Reading a nanobody interface with an Asp23/Gls24 family protein

The target is an Asp23/Gls24 family envelope stress response protein from Bacillaceae: MKNSRKIMPPHYREVCRAVCAIVHANLDEDRFFQPSRAWKRSSFFSARGFSFSDHGVIVGIEQDLLNVKIYATALTGDFPLYQTAFLLQERIAEEIRLLTSIFPNKIDIVITSVRTMQKKTQ

The starting binder is a nanobody: QLQLVESGGGLVQAGGSLRLSCTASGSVFRMGWFRQGPGKEREFVAVIYVKDDSPYYVDSVKGRFTISRDNAKNTLYLQMNSLKSEDTAVYYCAARESSRSVTTYWGKGTRVTVSS

This is the structural model for those sequences.
Amino acid sequence: MKNSRKIMPPHYREVCRAVCAIVHANLDEDRFFQPSRAWKRSSFFSARGFSFSDHGVIVGIEQDLLNVKIYATALTGDFPLYQTAFLLQERIAEEIRLLTSIFPNKIDIVITSVRTMQKKTQ
Amino acid sequence: QLQLVESGGGLVQAGGSLRLSCTASGSVFRMGWFRQGPGKEREFVAVIYVKDDSPYYVDSVKGRFTISRDNAKNTLYLQMNSLKSEDTAVYYCAARESSRSVTTYWGKGTRVTVSS
């Protein structure tokens, strides 16, 4: 796909909801990050363009550019956090591109807390 | 290498139905259907995520197409109802084999022709 699909204003809400669902599906399958409730979320929803948020994922369109911000708890263990975050970003970007034909402008992962993965004894 | 084998394409009258199948040779994170119509670029049709079988559809097929999966057979289905001439395309099965991979594997495709 060489060209990003253009998003028309009447479809902003539906596009952002679809992108948010794609992001959540990929987070649910990634065992190293869990979405967290977003802090400071009221201002993103209204002032600068259209946005939609759901459980730590914010998807917005400003000047026809699609942006994604993900607030997440990282589950650390034997894996390098920044490498797993980078792979998650690339996977989400490719999934958005494949499923919507829209090239996201940026996908930011904000790590709000870090927890050690607890191995089950038994 | 993950292998995907589609079947179920054919010639059908407008308003008719077809069911496509795709069997994967190994573990998948998600499976989906894409299509390429004459003179057009390949486009997304439907996807299902393996963990919870959550389906997602392009708007033009909602209410007419149903994606589903048989986990025991590692087989993806696309039930296509109320077919239109605009649905004429080669339909491709696509899958990503793990959550840590960015590689998408593609089948060879199965042709669907909807006659008016």
């Amino acid at each position: 796909m060489k060209n990003s699909r253009k998003i028309m204003p009447p479809h902003y809400r539906e596009v952002c909801r679809a992108v948010c669902a794609i992001v959540h599906a990929n987070l649910d399958e990634d065992r190293f990050f869990q979405p967290s409730r977003a802090w400071k979320r009221s201002s993103f929803f209204s002032a600068r363009g259209f946005s939609f948020s759901d459980h730590g994922v914010i998807v917005g369109i400003e000047q026809d550019l699609l942006n994604v911000k993900i607030y997440a708890t990282a589950l650390t263990g034997d894996f390098p956090l920044y490498q797993t975050a980078f792979l998650l970003q690339e996977r989400i970007a490719e999934e958005i591109r494949l499923l919507t034909s829209i090239f996201p402008n940026k996908i930011d992962i904000v790590i709000t807390s870090v927890r050690t993965m607890q191995k089950k004894t038994q | 290498q993950l292998q995907l084998v589609e079947s179920g394409g054919g010639l059908v009258q407008a308003g008719g139905s077809l069911r496509l199948s795709c069997t994967a040779s190994g573990s998948v994170f998600r499976m989906g259907w894409f299509r390429q119509g004459p003179g057009k670029e390949r486009e997304f049709v439907a996807v299902i995520y393996v963990k919870d079988d959550s389906p997602y559809y392009v708007d033009s097929v909602k209410g007419r197409f149903t994606i589903s999966r048989d986990n025991a057979k590692n087989t993806l289905y696309l039930q296509m109802n109320s077919l239109k001439s605009e649905d004429t395309a080669v339909y491709y099965c696509a899958a990503r084999e793990s959550s840590r991979s960015v590689t998408t594997y593609w089948g060879k495709g199965t042709r669907v022709t909807v006659s008016s």

Numbering is sequential along each chain and follows no antibody scheme. At the site, the target's helices present nonpolar Ala18, Ile22, Ala25, Leu98 and Leu99 among polar Glu14, Asn26, Glu29, Arg91, Glu94 and Glu95. A target loop adds Asp30, Arg31 and Phe32.

Every structure here is computed, and every outcome rests on a predicted score, with nothing measured. Each mutant carries edits to the parent, meaning the best binder so far, and is compared with it.

Problem 1. What follows from changing serine 99 to glutamate and valine 102 to asparagine?

Solution. Predicted binding is greatly reduced. The parent's Ser99 backbone hydrogen-bonds to target Arg91, and its Val102 rests on target Glu90 and Arg91. The mutant cannot be placed reliably, perhaps because it adds charge near an acidic surface and gives up nonpolar packing.

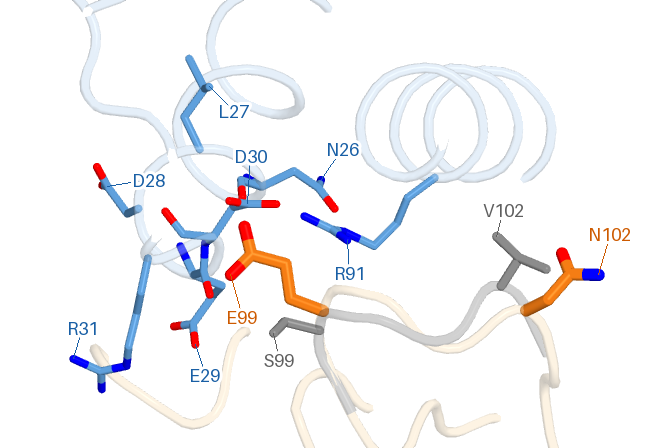
Serine 99 to glutamate and valine 102 to asparagine, overlaid on the parent's pose near target Glu29 and Arg91, with old side chains gray, new ones orange and target residues blue. Each close-up shows one of several predicted models, with close polar atoms joined by dashes; a bond that most other predictions lack is treated as absent in the text.

Problem 2. How do phenylalanine 29 to tyrosine and serine 101 to tyrosine fare?

Solution. The mutant badly underperforms in silico and has no dependable pose. Binder Phe29 lies against target Asn26 and Glu29, while binder Ser101 only grazes target Arg91. Either the added hydroxyl at 29 or the ring at 101 may lack room.

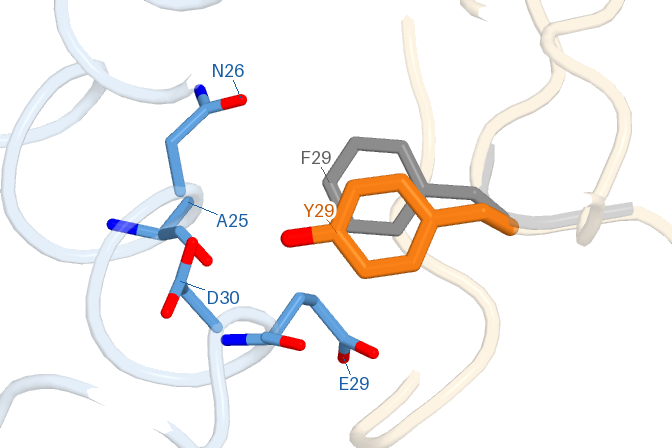
Phenylalanine 29 to tyrosine, overlaid near target Asn26 and Glu29.

Problem 3. What about phenylalanine 29 to leucine with arginine 30 to leucine?

Solution. The pair is predicted to be strongly deleterious, and the pose is uncertain. Leucine cannot reproduce the salt bridge from binder Arg30 to target Glu95, and it offers less surface than the ring at 29. Either loss could matter.

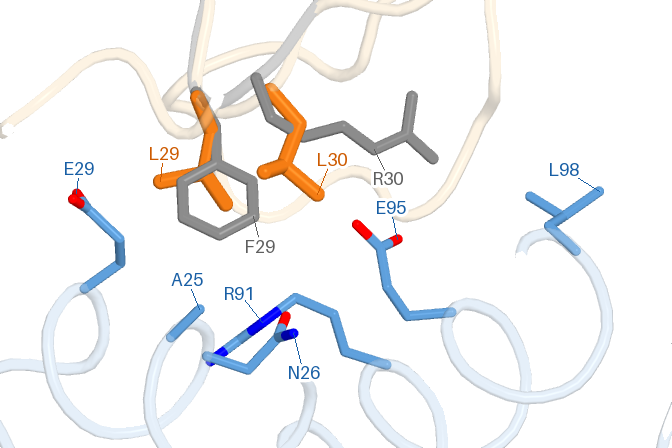
Phenylalanine 29 and arginine 30 to leucine, overlaid near target Asn26 and Glu95.

Problem 4. What is the effect of aspartate 52 to serine and serine 101 to threonine?

Solution. Predicted binding is improved, and both edits carry forward. Binder Asp52 has no stable contact, whereas Ser52 brushes target Glu29; binder position 101 loses its faint touch on target Arg91. These contacts explain little, though removing a negative charge near an acidic site may help.

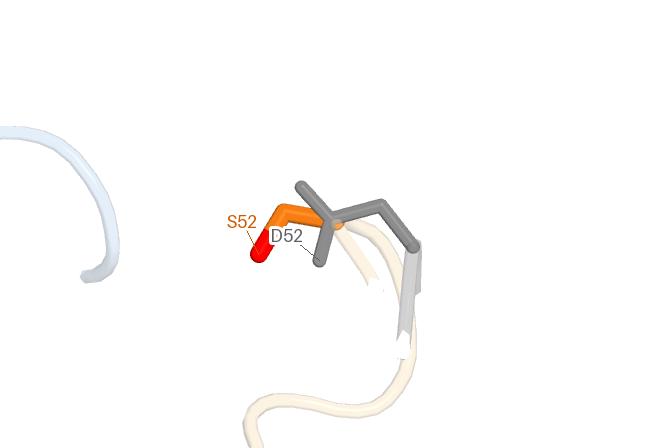
Aspartate 52 to serine, with no target residue close enough to draw.

Problem 5. How does a mutant with valine 47 to phenylalanine, aspartate 53 to glycine and serine 99 to alanine compare?

Solution. It is superior by the score and becomes the parent. Binder Phe47 keeps valine's contact with target Leu99 and also reaches Ile22, plausibly covering this hydrophobic patch more fully. Where the parent's Ser99 only skims target Arg91, Ala99 makes a backbone hydrogen bond to it and meets target Glu29. Binder position 53 has no lasting contact either way. No edit can be credited alone.

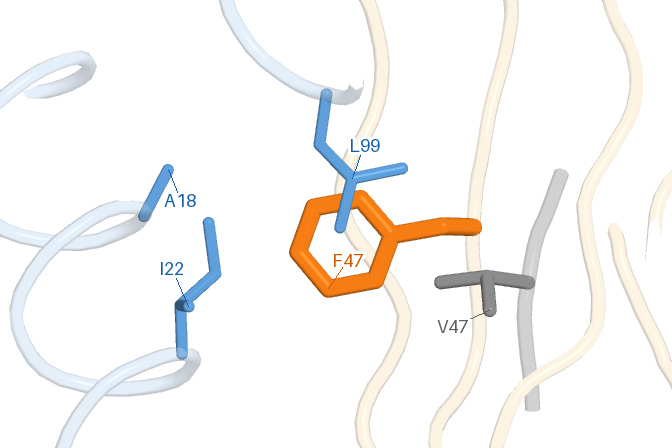
Valine 47 to phenylalanine, with target Ala18, Ile22 and Leu99.

Problem 6. What happens with phenylalanine 29 to glutamine and arginine 96 to aspartate?

Solution. Predicted binding falls sharply, leaving no trustworthy pose. Binder Arg96 hydrogen-bonds to target Asn26 and forms a salt bridge with Glu95, which aspartate would probably repel. Glutamine also removes the ring covering target Ala25, Asn26 and Glu29.

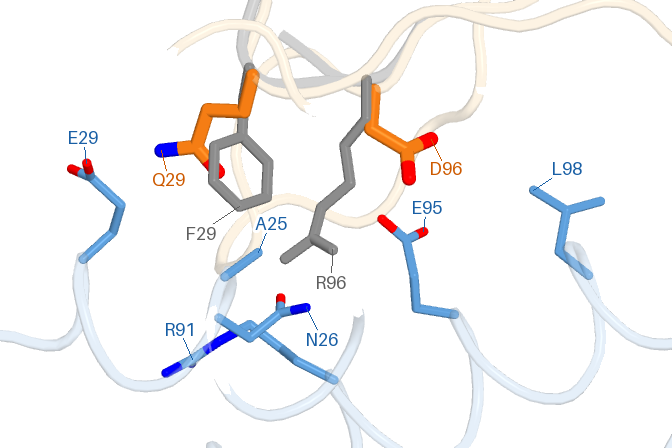
Phenylalanine 29 to glutamine and arginine 96 to aspartate, overlaid near target Asn26 and Glu95.

Problem 7. What comes of tyrosine 49 to glycine, proline 55 to threonine and valine 102 to isoleucine?

Solution. The mutant is far inferior by the score. Binder Tyr49 lies across target Ile22, Ala25 and Glu95, hydrogen-bonding to the last, while glycine merely grazes target Glu29. The pose shifts, binder Ile102 keeps target Glu94 but loses Arg91, and binder Thr55 makes no stable contact. The missing ring seems the likeliest cause.

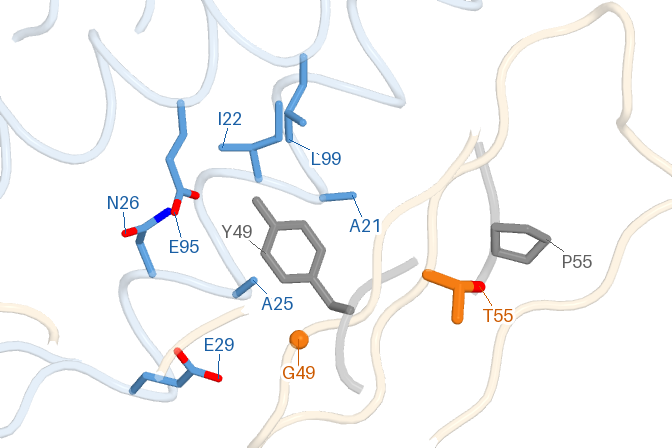
Tyrosine 49 to glycine and proline 55 to threonine, with target Ile22, Ala25 and Glu95.

Problem 8. How do phenylalanine 29 to tryptophan, phenylalanine 47 to histidine and arginine 100 to tryptophan perform?

Solution. They are predicted to be highly deleterious, with no convincing placement. Histidine is a more polar partner for target Ile22 and Leu99, and the tryptophans may crowd the target surface from Ala25 to Arg31.

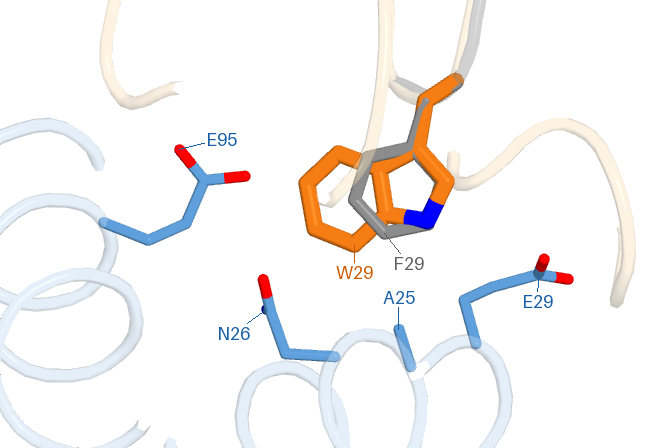
Phenylalanine 29 to tryptophan, overlaid near target Ala25, Asn26 and Glu29.

Problem 9. What do proline 55 to threonine and alanine 99 to serine do?

Solution. They are predicted to be about neutral, so the parent stays. Binder Ser99 keeps alanine's contacts and adds a hydrogen bond to the backbone of target Glu29, while binder position 55 loses a marginal contact with target Arg17. The new bond may only repay the cost of displacing water.

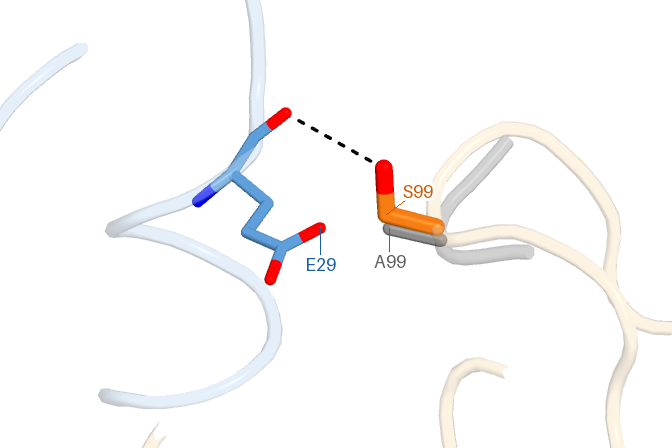
Alanine 99 to serine, with target Glu29.

Problem 10. What results from arginine 30 to histidine and arginine 96 to histidine?

Solution. The mutant underperforms severely in silico, and its pose is unresolved. Both binder arginines form salt bridges with target Glu95. Histidine, shorter and mostly uncharged, probably cannot stand in for them.

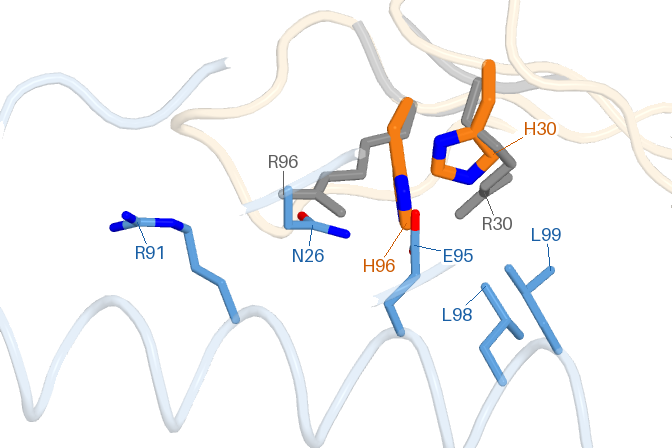
Arginines 30 and 96 to histidine, overlaid near target Asn26 and Glu95.

Problem 11. Where do proline 55 to isoleucine and arginine 100 to methionine leave the design?

Solution. It outperforms the parent in silico, and both edits are kept. Binder Arg100 sits against target Arg31, bringing like charges together. Met100 instead spreads over target Asp30, Arg31 and Phe32. Since binder Ile55 has no persistent contact, relieved repulsion and broader packing at 100 are the likelier explanation, though the edits are not separated.

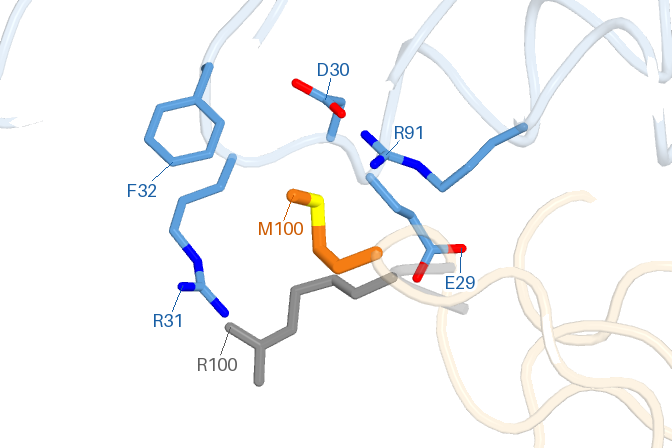
Arginine 100 to methionine, with target Asp30, Arg31 and Phe32.

Problem 12. What about tyrosine 49 to arginine, serine 54 to glycine and tyrosine 56 to arginine?

Solution. Predicted binding is much reduced, and no reliable pose emerges. In this parent, Tyr49 contacts target Ile22, Ala25 and Leu99 and hydrogen-bonds to Asn26 and Glu95. Binder Tyr56 covers target Glu14 and Ala18, while binder Ser54 hardly reaches the target. Arginine presumably suits these partly nonpolar spots poorly, despite the nearby acids.

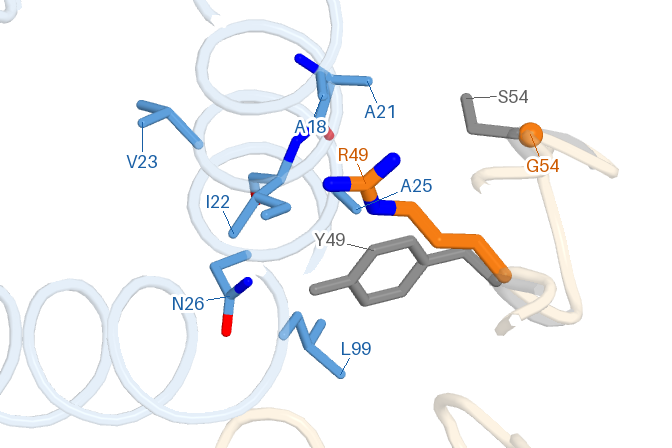
Tyrosine 49 to arginine and serine 54 to glycine, overlaid near target Ala21, Ile22 and Ala25.

Problem 13. How do tyrosine 49 to methionine, tyrosine 56 to glutamate and methionine 100 to tyrosine compare?

Solution. They are markedly inferior by the score, with an uncertain pose. Methionine stays hydrophobic but lacks the hydrogen-bonding hydroxyl of binder Tyr49. Glutamate may repel target Glu14, and a rigid ring at 100 may fit the target loop poorly.

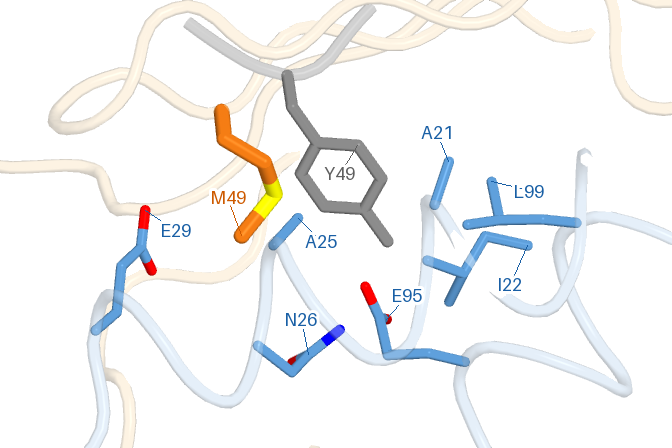
Tyrosine 49 to methionine, with target Ile22, Asn26 and Glu95.

Problem 14. What follows from phenylalanine 29 to alanine and arginine 30 to asparagine?

Solution. The pair is predicted to be very deleterious, and the binder finds no settled position. The shorter side chains probably forfeit both the ring's packing around target Asn26 and a salt bridge to target Glu95.

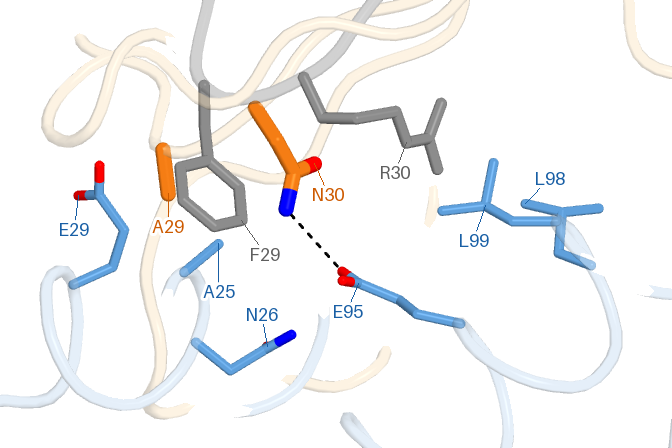
Phenylalanine 29 to alanine and arginine 30 to asparagine, with target Asn26 and Glu95.

Problem 15. What is the effect of lysine 51 to arginine, tyrosine 56 to leucine and arginine 96 to phenylalanine?

Solution. Predicted binding is reduced. Binder Phe96 leans on target Glu95 and Leu98 but lacks arginine's polar bonds. Binder position 51 trades target Glu29 for proximity to like-charged Arg31, and binder Leu56 meets target Ile22 instead of Glu14 and Ala18. The pose moves and binder Phe29 loses its packing, for which the new contacts apparently do not compensate.

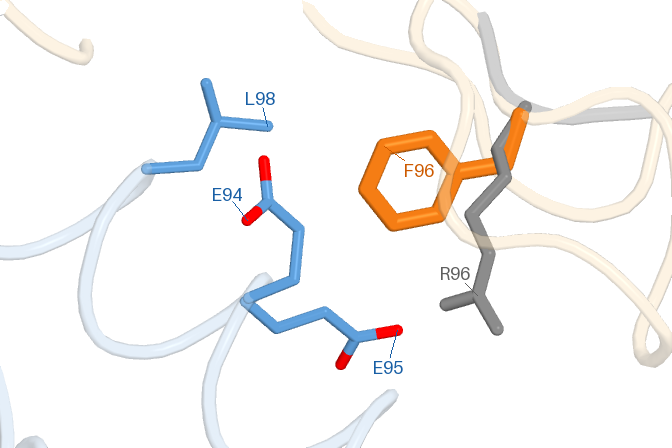
Arginine 96 to phenylalanine, with the parent overlaid on the mutant's pose near target Glu95 and Leu98.

Problem 16. How do lysine 51 to histidine and alanine 99 to serine fare?

Solution. The mutant underperforms in silico. Both new residues keep their packing against target Glu29 and add hydrogen bonds to it, so the contacts do not explain the result. Binder Ser99 appeared earlier in a neutral mutant, which tentatively implicates the histidine.

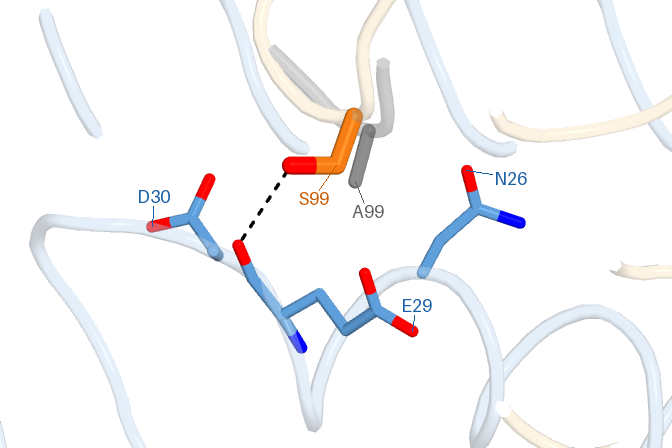
Alanine 99 to serine, with target Asn26, Glu29 and Asp30.

Problem 17. What happens with serine 54 to aspartate and methionine 100 to valine?

Solution. The result is inferior by the score. Binder Val100 loses methionine's hold on target Asp30, Arg31 and Phe32 and only brushes Arg91, suggesting it is too short. Binder Asp54, like serine, scarcely meets target Ala21, although its charge could matter. A new salt bridge from binder Lys51 to target Glu29 does not rescue the mutant.

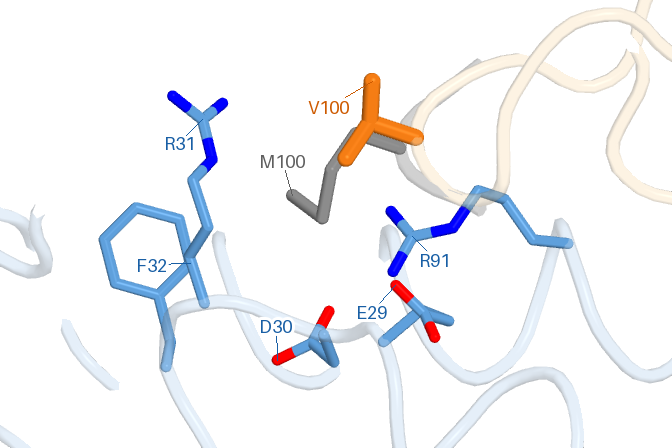
Methionine 100 to valine, with target Arg31, Phe32 and Arg91.

Problem 18. What comes of phenylalanine 29 to arginine, lysine 51 to asparagine and tyrosine 56 to tryptophan?

Solution. Predicted binding drops steeply. Binder Arg29 retains only target Glu29, which binder Asn51 hardly reaches, and binder Trp56 exchanges target Glu14 for Ala21. In the shifted pose, binder Phe47 leaves target Ile22 and binder Arg96 loses its bond to target Asn26, so the disruption appears to spread.

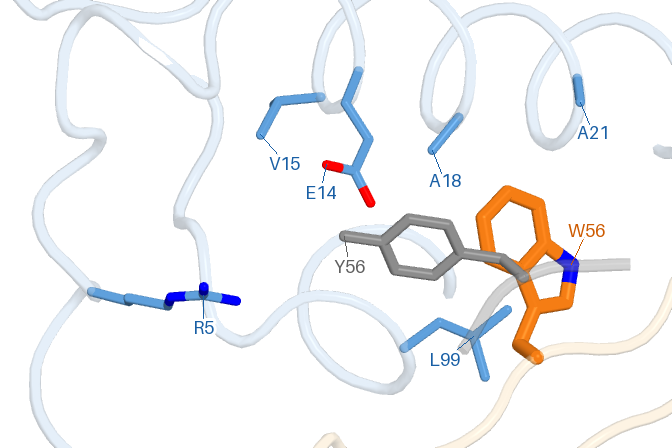
Tyrosine 56 to tryptophan, with target Glu14, Ala18 and Ala21.

The best design is the mutant of Problem 11, far superior to the start by the score. It carries Phe47, Ser52, Gly53, Ile55, Ala99, Met100 and Thr101: QLQLVESGGGLVQAGGSLRLSCTASGSVFRMGWFRQGPGKEREFVAFIYVKSGSIYYVDSVKGRFTISRDNAKNTLYLQMNSLKSEDTAVYYCAARESAMTVTTYWGKGTRVTVSS

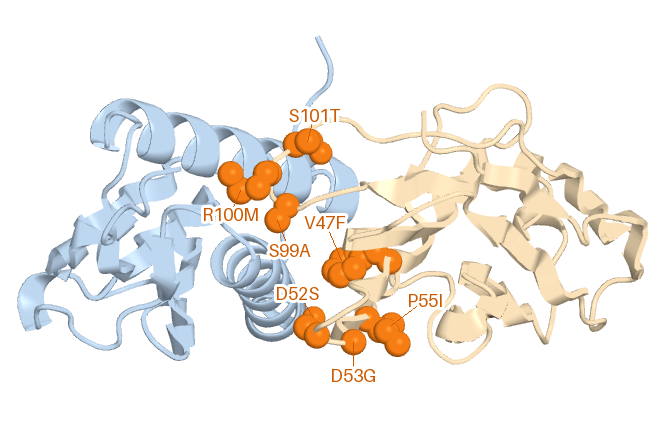
The final complex, with the target pale blue, the binder pale orange and side chains that differ from the start as orange spheres.

Against this target, the predictions favor aromatic packing on the helices: binder Phe29 on target Ala25, Asn26 and Glu29, and binder Phe47 and Tyr49 on target Ile22 and Leu99, with the tyrosine also supplying hydrogen bonds. They favor long, positive side chains at binder 30 and 96, where arginines pair with target Glu95. Toward the edge, they prefer a flexible, uncharged methionine at binder 100 against the target loop, a small residue at 99, lysine at 51 and tyrosine at 56.

Because the edits come in groups, these preferences remain inferences. They argue against shrinking or charging the binder's central rings, replacing its Arg30 or Arg96, bringing acids near the target's glutamates, or setting positive charge beside target Arg31. An extra modelled hydrogen bond is no guarantee of better predicted binding.